Scientist: The target is the Arabidopsis thaliana mitotic checkpoint protein BUB3.3: MSGDRLEFENPIEDAVSRLRFSPQSNNLLVASWDSYLRLYDVESSSLSLELNSQAALLDCCFENESTSFTSGSDGFIRRYDLNAGTVDTIGRHDDISTSIVYSYEKGEVISTGFDEKIKFWDTRQRESLVFSTDAGGAVGCVTVSGNNLVVCVDASMHIYDLRNLDEAFQSYASQVEVPIRCITSVPYSRGYAVGSVDGRVAVDFPNTSCSSEIKYSFRCHPKSRNGRLDGVCINAIEFSPCGSGTFVTGDNEGYVISWNAKSRRRLNELPRYSNSIASLAFDHTGELLAIASSHTYQDAKEKEEAPQVFIHRL

The starting nanobody, numbered sequentially, is: QVQLQESGGGLVQPGGSLRLSCAASGGTFSSYAMSWVRQAPGEGREWVSSISWSGLITFYADSVKGRFTIARDNVKNTLYLLMDSLKSDDTAVYYCAKHRYNLPVKRFDHWGQGTQVTVSS

Computed backbone of the complex, before any changes:
């Protein structure tokens, strides 16, 4: 295992669903199925707060240093005042709320749910729900970049223009050709990197006119590697913010691997973690990588040891 | 304490239909995801279908997709499995199961007693 393990006042008692660093600081959100949202100040190595809710938390996001949001298994969208240490409900999906992201461009929170809806929330309004549209199917993962919202349905990206949500989404078939498990935007282009349920990574460039933006794909564990790693689900994929083209993958076998998207090379592999890698997050500088070693219930080989969070210094 | 009781099994000819029911008591049925799981003689348990707590999302094993329909009635606290176009391969004891969370992940904490379905000419 690599990195410094975080300690919490209430030990994490169930799966870690999502790690998120603040875009402006080394504050780390930890969302868990044990219903706690935890805020950890990595710089001071101290827990800032733990806020209990009434359902498993499936995703989280920062709006800013003082406000964050979660999606829950009960469908509720919750807002957290990180200074006051309080939580309230701003709305609900009609079933499990699976993903939540913040759009800086719109100033809005965006959530998806098992009701196959994409809902847009603006807490500056008296009625927070400001728009709702169909996701076009069962959502596997979501990302937002600039004016684009990408919702993954099976092997396709459903791309929404946030400036004109009246128009139908654009459907783009990813190279992985199997269900997409995780997605992130490429920070120096209009591309996306995806990880699949069967261990493939693709870097796709929908609507590119740039000749240097050539799509490609590969397996994280080539078939010649000891056989046991073929078909391992990629649970997390994240780019370093520093523009070098470095990104990391985390899989159901507990491997964290770094790659360079520009050179298309495998860079490094951390020592195997005891659980699946459930989530990864870079801090805003790219100097720190947060790693969740936690069960995800995605694979029959998945271990269910105590969930842990590590900070790896790069 | 959650209790689950299946009913509706029986003997049916290939191509026939059955409706299984699972009565739930001792909890808040509408707050948790449910599944049907079957076990053929000499085999391990095989997941068949799952349904989300509101009933809006359903999942099916490839072997039953298009032939079986899972449904729930949150007023009557009852889970259903409508089985059409039955094949001999569908012969098994069918169990309803409560998911450990209100999430439809394949982790269960309560099981019914099971109901036998036999498909034979």
């Amino acid at each position: 295992m690599s990195g410094d393990r975080l300690e919490f006042e209430n030990p994490i008692e169930d799966a870690v669903s999502r790690l998120r660093f603040s875009p402006q600081s080394n504050n780390l959100l930890v969302a868990s199925w044990d219903s706690y949202l935890r805020l950890y100040d990595v710089e001071s190595s101290s827990l800032s707060l733990e806020l209990n809710s009434q359902a498993a938390l499936l995703d989280c996001c920062f709006e800013n240093e003082s406000t964050s949001f979660t999606s829950g298994s009960d469908g509720f969208i919750r807002r957290y005042d990180l200074n006051a240490g309080t939580v309230d409900t701003i709305g609900r999906h009609d079933d499990i709320s699976t993903s939540i992201v913040y759009s800086y461009e719109k100033g809005e929170v965006i959530s998806t749910g098992f009701d196959e809806k994409i809902k847009f929330w603006d807490t500056r309004q008296r009625e927070s729900l400001v728009f709702s549209t169909d996701a076009g199917g069962a959502v596997g993962c979501v990302t937002v970049s600039g004016n684009n919202l990408v919702v993954c349905v099976d092997a396709s990206m459903h791309i929404y223009d946030l400036r004109n949500l009246d128009e139908a989404f654009q459907s783009y078939a990813s190279q992985v050709e199997v269900p997409i498990r995780c997605i992130t935007s490429v920070p120096y282009s209009r591309g996306y990197a995806v990880g699949s349920v069967d261990g493939r990574v693709a870097v796709d460039f929908p609507n590119t006119s740039c000749s240097s933006e050539i799509k490609y794909s590969f397996r994280c564990h080539p078939k010649s590697r000891n056989g046991r790693l073929d078909g391992v689900c990629i649970n997390a994929i994240e780019f370093s913010p520093c523009g070098s083209g470095t990104f990391v993958t985390g899989d159901n076998e507990g491997y964290v691997i770094s790659w360079n998207a520009k050179s298309r090379r495998r860079l490094n592999e951390l020592p195997r973690y005891s659980n699946s890698i459930a989530s990864l997050a870079f801090d805003h500088t790219g100097e720190l990588l947060a790693i969740a070693s936690s069960h995800t219930y995605q694979d029959a080989k998945e271990k269910e040891e105590a969930p842990q969070v590590f900070i790896h210094r790069l | 304490q959650v209790q689950l009781q299946e009913s509706g099994g029986g003997l049916v000819q290939p191509g026939g239909s059955l409706r299984l029911s699972c009565a739930a008591s001792g909890g808040t049925f509408s707050s948790y995801a449910m599944s049907w799981v079957r076990q053929a003689p000499g085999e391990g348990r095989e997941w068949v279908s799952s349904i989300s707590w509101s009933g809006l999302i359903t999942f099916y094993a490839d072997s039953v997709k298009g032939r079986f329909t899972i449904a729930r009635d949150n007023v009557k606290n009852t889970l259903y499995l409508l089985m059409d176009s039955l094949k001999s391969d569908d012969t098994a004891v069918y169990y309803c199961a409560k998911h450990r969370y209100n999430l439809p992940v394949k982790r269960f904490d309560h099981w019914g007693q099971g109901t036998q379905v036999t498909v034979s000419s």

Colleague: The structures, and every gain, loss or neutral effect, are computational estimates rather than measurements.

Scientist: What does W53R/R100Y do to the nanobody?

Colleague: Binder Trp53 hydrogen-bonds to the target's Ser73 backbone and lies against Asp74, Asp94, Asp95 and Ile96, while Arg100 forms a salt bridge with target Glu304. With both swapped, computed binding goes down sharply, and no reliable pose emerges. Arginine may be a poor substitute for the broad indole ring even among acidic neighbours, but the two swaps cannot be judged separately.

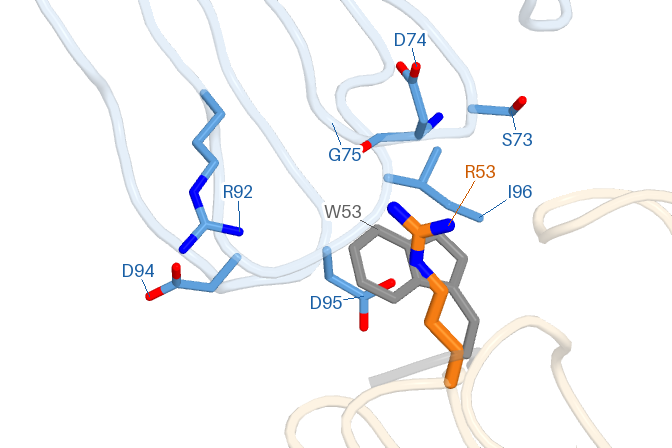
W53R near target Ser73, Asp74, Asp95 and Ile96, with the old side chain gray, the new one orange and target residues blue. Only one of the repeated predictions is pictured each time, with dashes for its possible hydrogen bonds; the text counts only contacts that most of the models share.

Scientist: What about R100K/K106A?

Colleague: Arg100 has that bridge to target Glu304, and Lys106 has no consistent partner. The modelled interface improves, making this the current lead. Lys100 makes no lasting contact, and Ala106 only grazes target Ala300, so the contacts don't explain the gain.

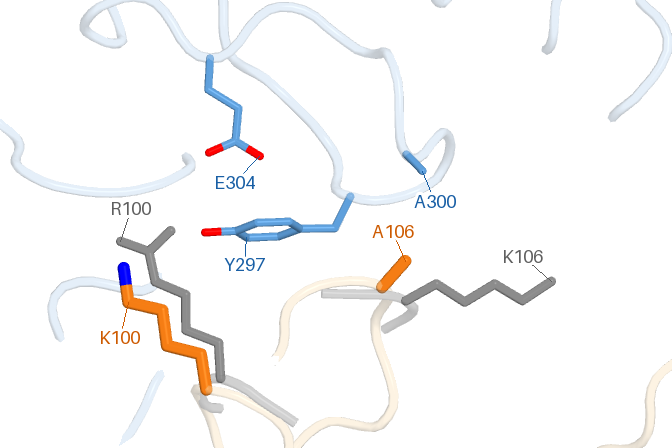
R100K/K106A with target Tyr297, Ala300 and Glu304.

Scientist: How does V105S fare on that background?

Colleague: Val105 rests against target Trp33 and Tyr297. Computed binding goes down, so valine stays. Serine still meets both rings, but contacts shift elsewhere. Some are gained, while binder Trp53 loses target Ile96, Phe59 loses target Phe114, and Ser54 loses its backbone hydrogen bond to target Asp95. The cost may lie in those CDR2 losses.

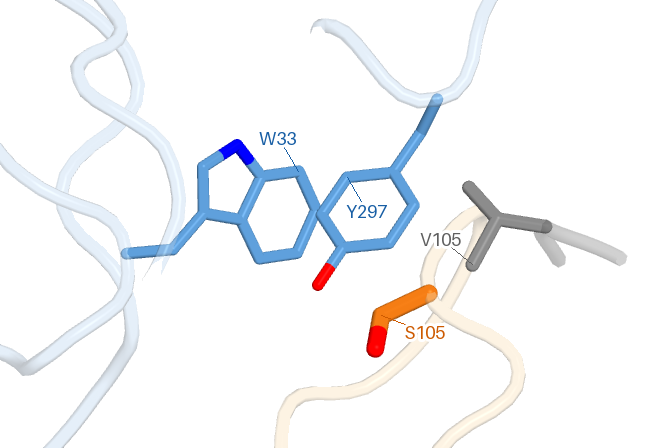
V105S beside target Trp33 and Tyr297.

Scientist: And L103F?

Colleague: Leu103, in CDR3, sits among target Trp33, Leu58, Ser73 and Ile96. The modelled interface deteriorates severely, and the binder can no longer be placed with confidence. This largely hydrophobic patch probably lacks room for a phenyl ring.

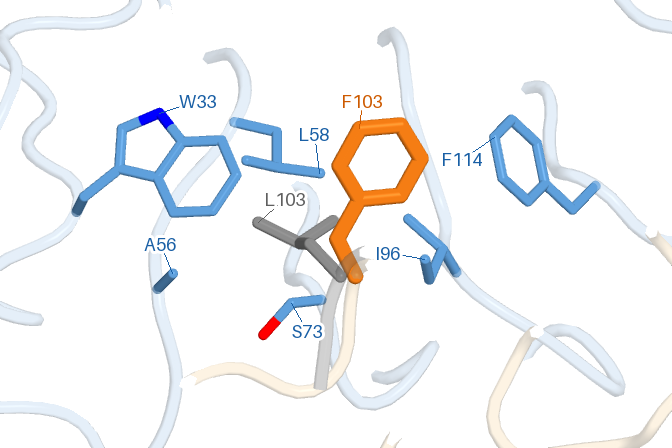
L103F among target Trp33, Leu58, Ser73 and Ile96.

Scientist: What happens with F59E/K100R?

Colleague: Phe59 leans on target Phe114, while Lys100 has no regular contact. Computed binding goes far down, leaving no trustworthy pose. The starting design accommodates Arg100, so suspicion falls on putting a carboxylate beside an aromatic ring, although this variant doesn't isolate that swap.

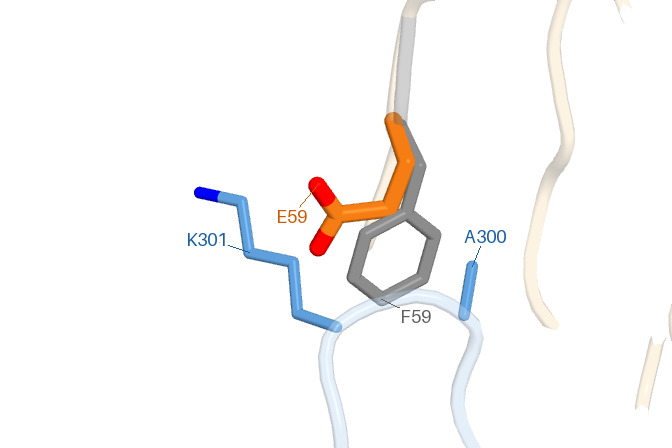
F59E with target Ala300 and Lys301, the old binder overlaid on the new pose.

Scientist: And K100R/R107F?

Colleague: Lys100 is unengaged, whereas Arg107 lies along target Tyr297 and forms a salt bridge with Glu304. The modelled interface deteriorates greatly, and the pose becomes uncertain. Phenylalanine cannot pair with glutamate's charge, which is a plausible cause, though K100R may contribute.

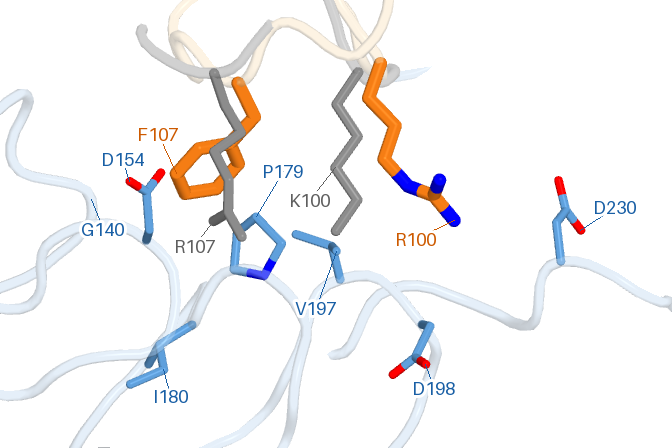
K100R/R107F with target Asp154, Ile180 and Asp198, the old binder overlaid on the new pose.

Scientist: What does P104V do?

Colleague: Pro104 sits against target Phe114. Computed binding goes down steeply, with no dependable placement. Valine is also hydrophobic, so the missing ingredient is probably proline's ring, which restrains the loop and fits well against aromatic faces.

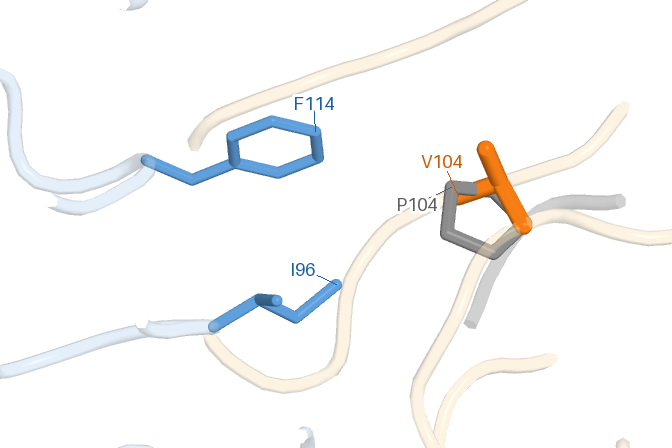
P104V beside target Ile96 and Phe114.

Scientist: What about L103I?

Colleague: Leu103 touches target Trp33, Leu58, Ser73 and Ile96. Computed binding goes up, and this variant becomes the current lead. Ile103 keeps only Trp33 and Ser73 of those partners, and binder Val105 loses target Trp33, so added contact isn't the explanation. Branching nearer the backbone may steady the loop without phenylalanine's bulk.

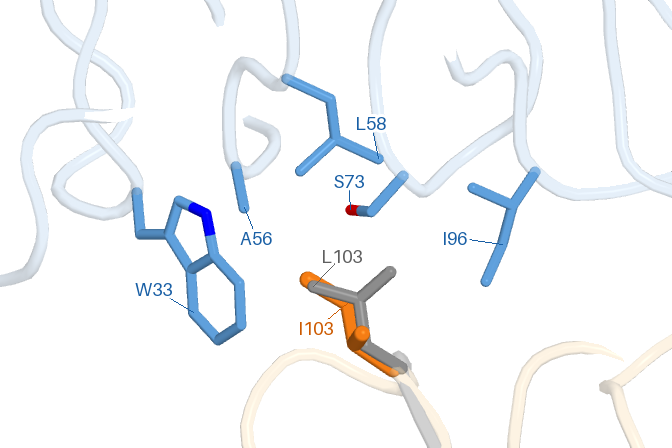
L103I among target Trp33, Leu58, Ser73 and Ile96.

Scientist: How does L56Q compare?

Colleague: Leu56, in CDR2, lies against target Asp115. Computed binding is essentially unchanged, so the current lead keeps leucine. Glutamine meets the same aspartate, and binder Arg107 picks up packing and a hydrogen bond to the backbone of target Ala300. Position 56 seems to tolerate polarity without benefiting from polarity alone.

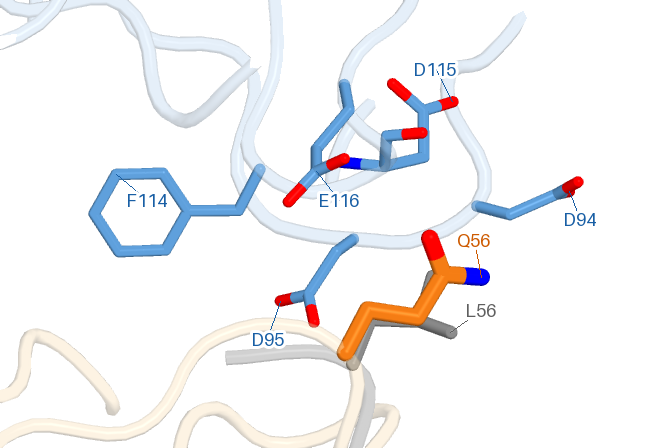
L56Q near target Phe114, Asp115 and Glu116.

Scientist: And N102I?

Colleague: Asn102 hydrogen-bonds to target Ser73 in the starting design, but in the current lead it merely brushes target Ile96. The modelled interface deteriorates badly, and no convincing pose remains. So faint a contact doesn't account for that. Perhaps the loop cannot accommodate a bulky, branched residue here.

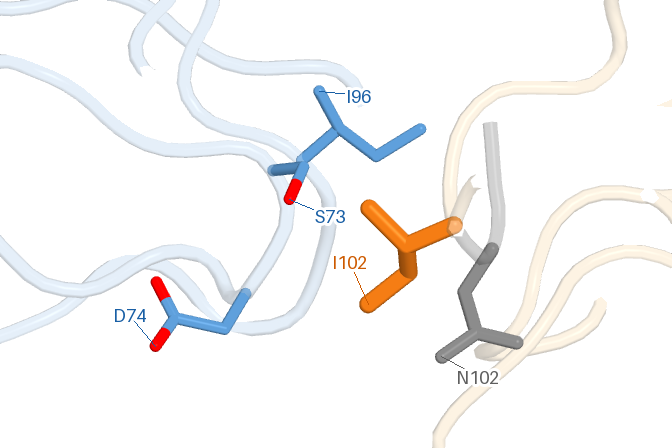
N102I near target Ser73, Asp74 and Ile96.

Scientist: What comes of L56H?

Colleague: Leu56 again starts against target Asp115. The modelled interface improves, and histidine joins the current lead. It touches the same aspartate, with no new hydrogen bond evident. Its flat ring, which can carry a positive charge, may suit this acidic edge better than leucine or glutamine does.

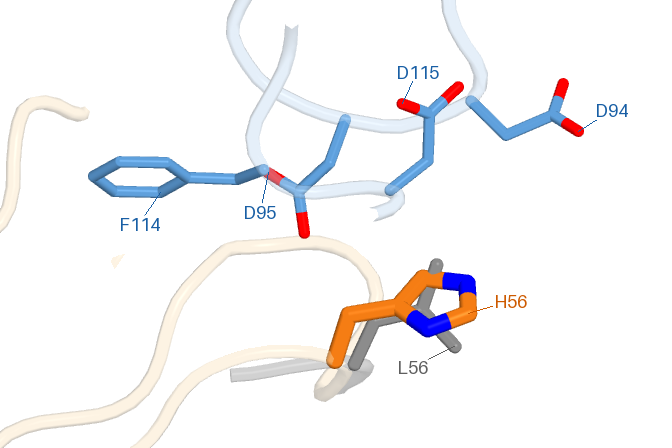
L56H near target Asp94, Asp95, Phe114 and Asp115.

Scientist: What about F59L/N102R?

Colleague: Phe59 contacts target Phe114, and Asn102 skims target Ile96. Computed binding goes down by a wide margin, and the binder's position is unresolved. Losing the aromatic pairing could be responsible, as could crowding the loop with a long arginine, or both.

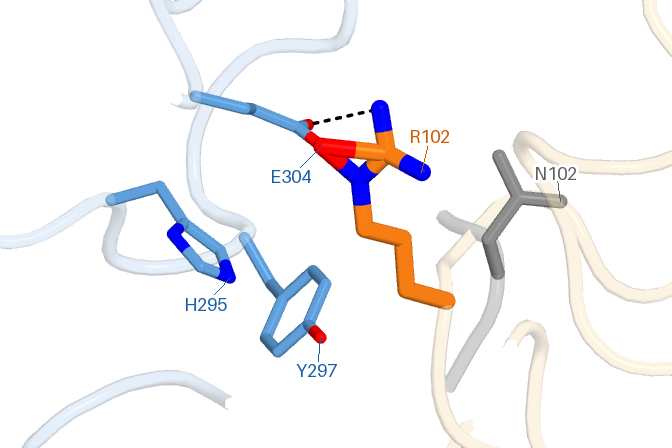
N102R with target His295, Tyr297 and Glu304, the old binder overlaid on the new pose.

Scientist: How does Y101F fare?

Colleague: Tyr101 hydrogen-bonds to target Asp14 and nestles against Asp14, Trp33 and Ala56, while its backbone bonds to target Ser73. The modelled interface deteriorates, so tyrosine stays. Phenylalanine preserves the packing and the backbone bond but loses the bond to Asp14. Some packing shifts elsewhere too, but the missing hydroxyl is the likeliest cause.

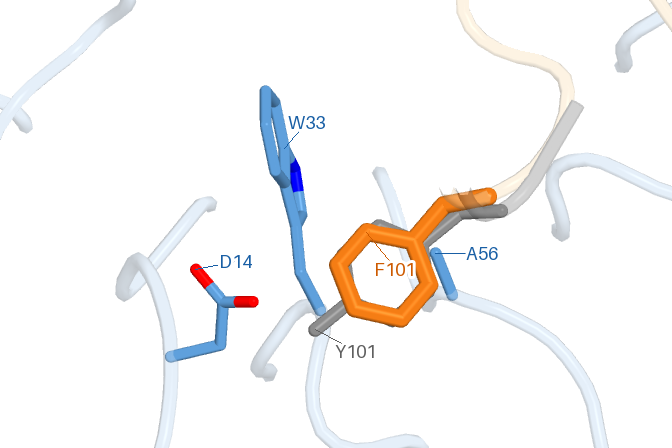
Y101F beside target Asp14, Trp33 and Ala56.

Scientist: And N102G/V105S?

Colleague: Asn102 lightly touches target Ile96, and Val105 now rests on target Tyr297 alone. Computed binding goes up, and both swaps enter the current lead. Gly102 still grazes Ile96, Ser105 just reaches target Trp33 and Tyr297, and binder Pro104 loses a contact with Ile96, none of which explains the gain. Glycine may allow a more comfortable turn in the loop. V105S alone is unfavorable in an earlier background, but N102G never appears alone, so the credit belongs to the pair.

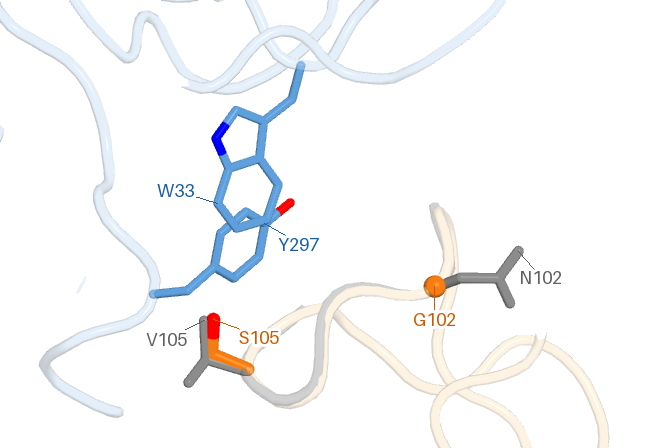
N102G/V105S with target Trp33 and Tyr297.

Scientist: What does S52N do?

Colleague: Ser52 hydrogen-bonds to target Asp95 and sits against Phe114. The modelled interface deteriorates drastically, with no credible pose, so serine stays. Asparagine can hydrogen-bond too, but its larger amide probably doesn't fit where the short hydroxyl does.

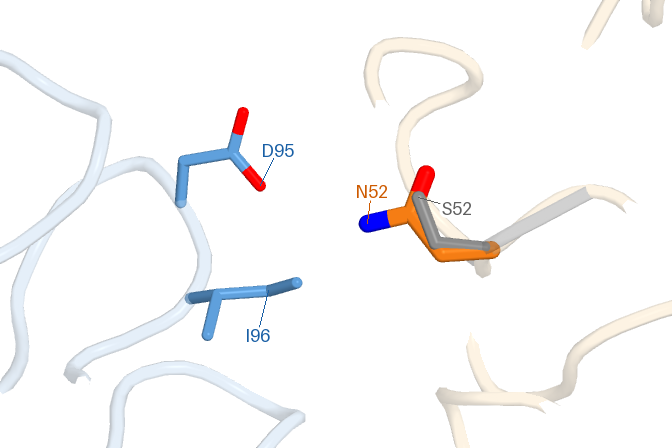
S52N with target Asp95 and Ile96, the old binder overlaid on the new pose.

Scientist: Which design ranks highest overall?

Colleague: The one carrying L56H/R100K/N102G/L103I/V105S/K106A. Its computed binding is far above that of the starting design, and its interface is predicted with confidence. Its sequence is: QVQLQESGGGLVQPGGSLRLSCAASGGTFSSYAMSWVRQAPGEGREWVSSISWSGHITFYADSVKGRFTIARDNVKNTLYLLMDSLKSDDTAVYYCAKHKYGIPSARFDHWGQGTQVTVSS

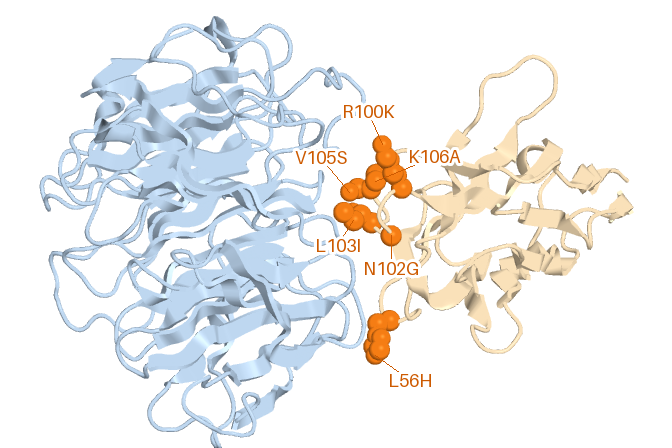
The whole final complex, with the target pale blue, the binder pale orange and side chains that differ from the start as orange spheres.

Scientist: So what does this target want from a binder?

Colleague: The predictions favor close hydrophobic packing on target Trp33, Ile96 and Phe114, with polar partners for the surrounding acids. In the binder's CDR2, that means small hydroxyls at Ser52 and Ser54 for target Asp95, and the broad Trp53 ring alongside. Binder Ile57 and Phe59 cover target Phe114, and histidine is the preferred residue of those tried at 56, beside target Asp115. The case for Ser54 and Ile57 rests on modelled contacts alone.

In CDR3, they favor Tyr101 with its hydroxyl on target Asp14, aliphatic Ile103 against target Trp33 and Ile96, and Pro104 on target Phe114. Arg107 supplies the salt bridge to target Glu304, while a second bridge from position 100 appears dispensable. Lys100 with Ala106, and Gly102 with Ser105, are favored as pairs despite making little contact.

The predictions argue against asparagine at 52, bulk at 102, phenylalanine at 101 or 103, and valine in place of Pro104. Replacing Trp53, Phe59 or Arg107 also looks risky, though that evidence comes only from paired swaps.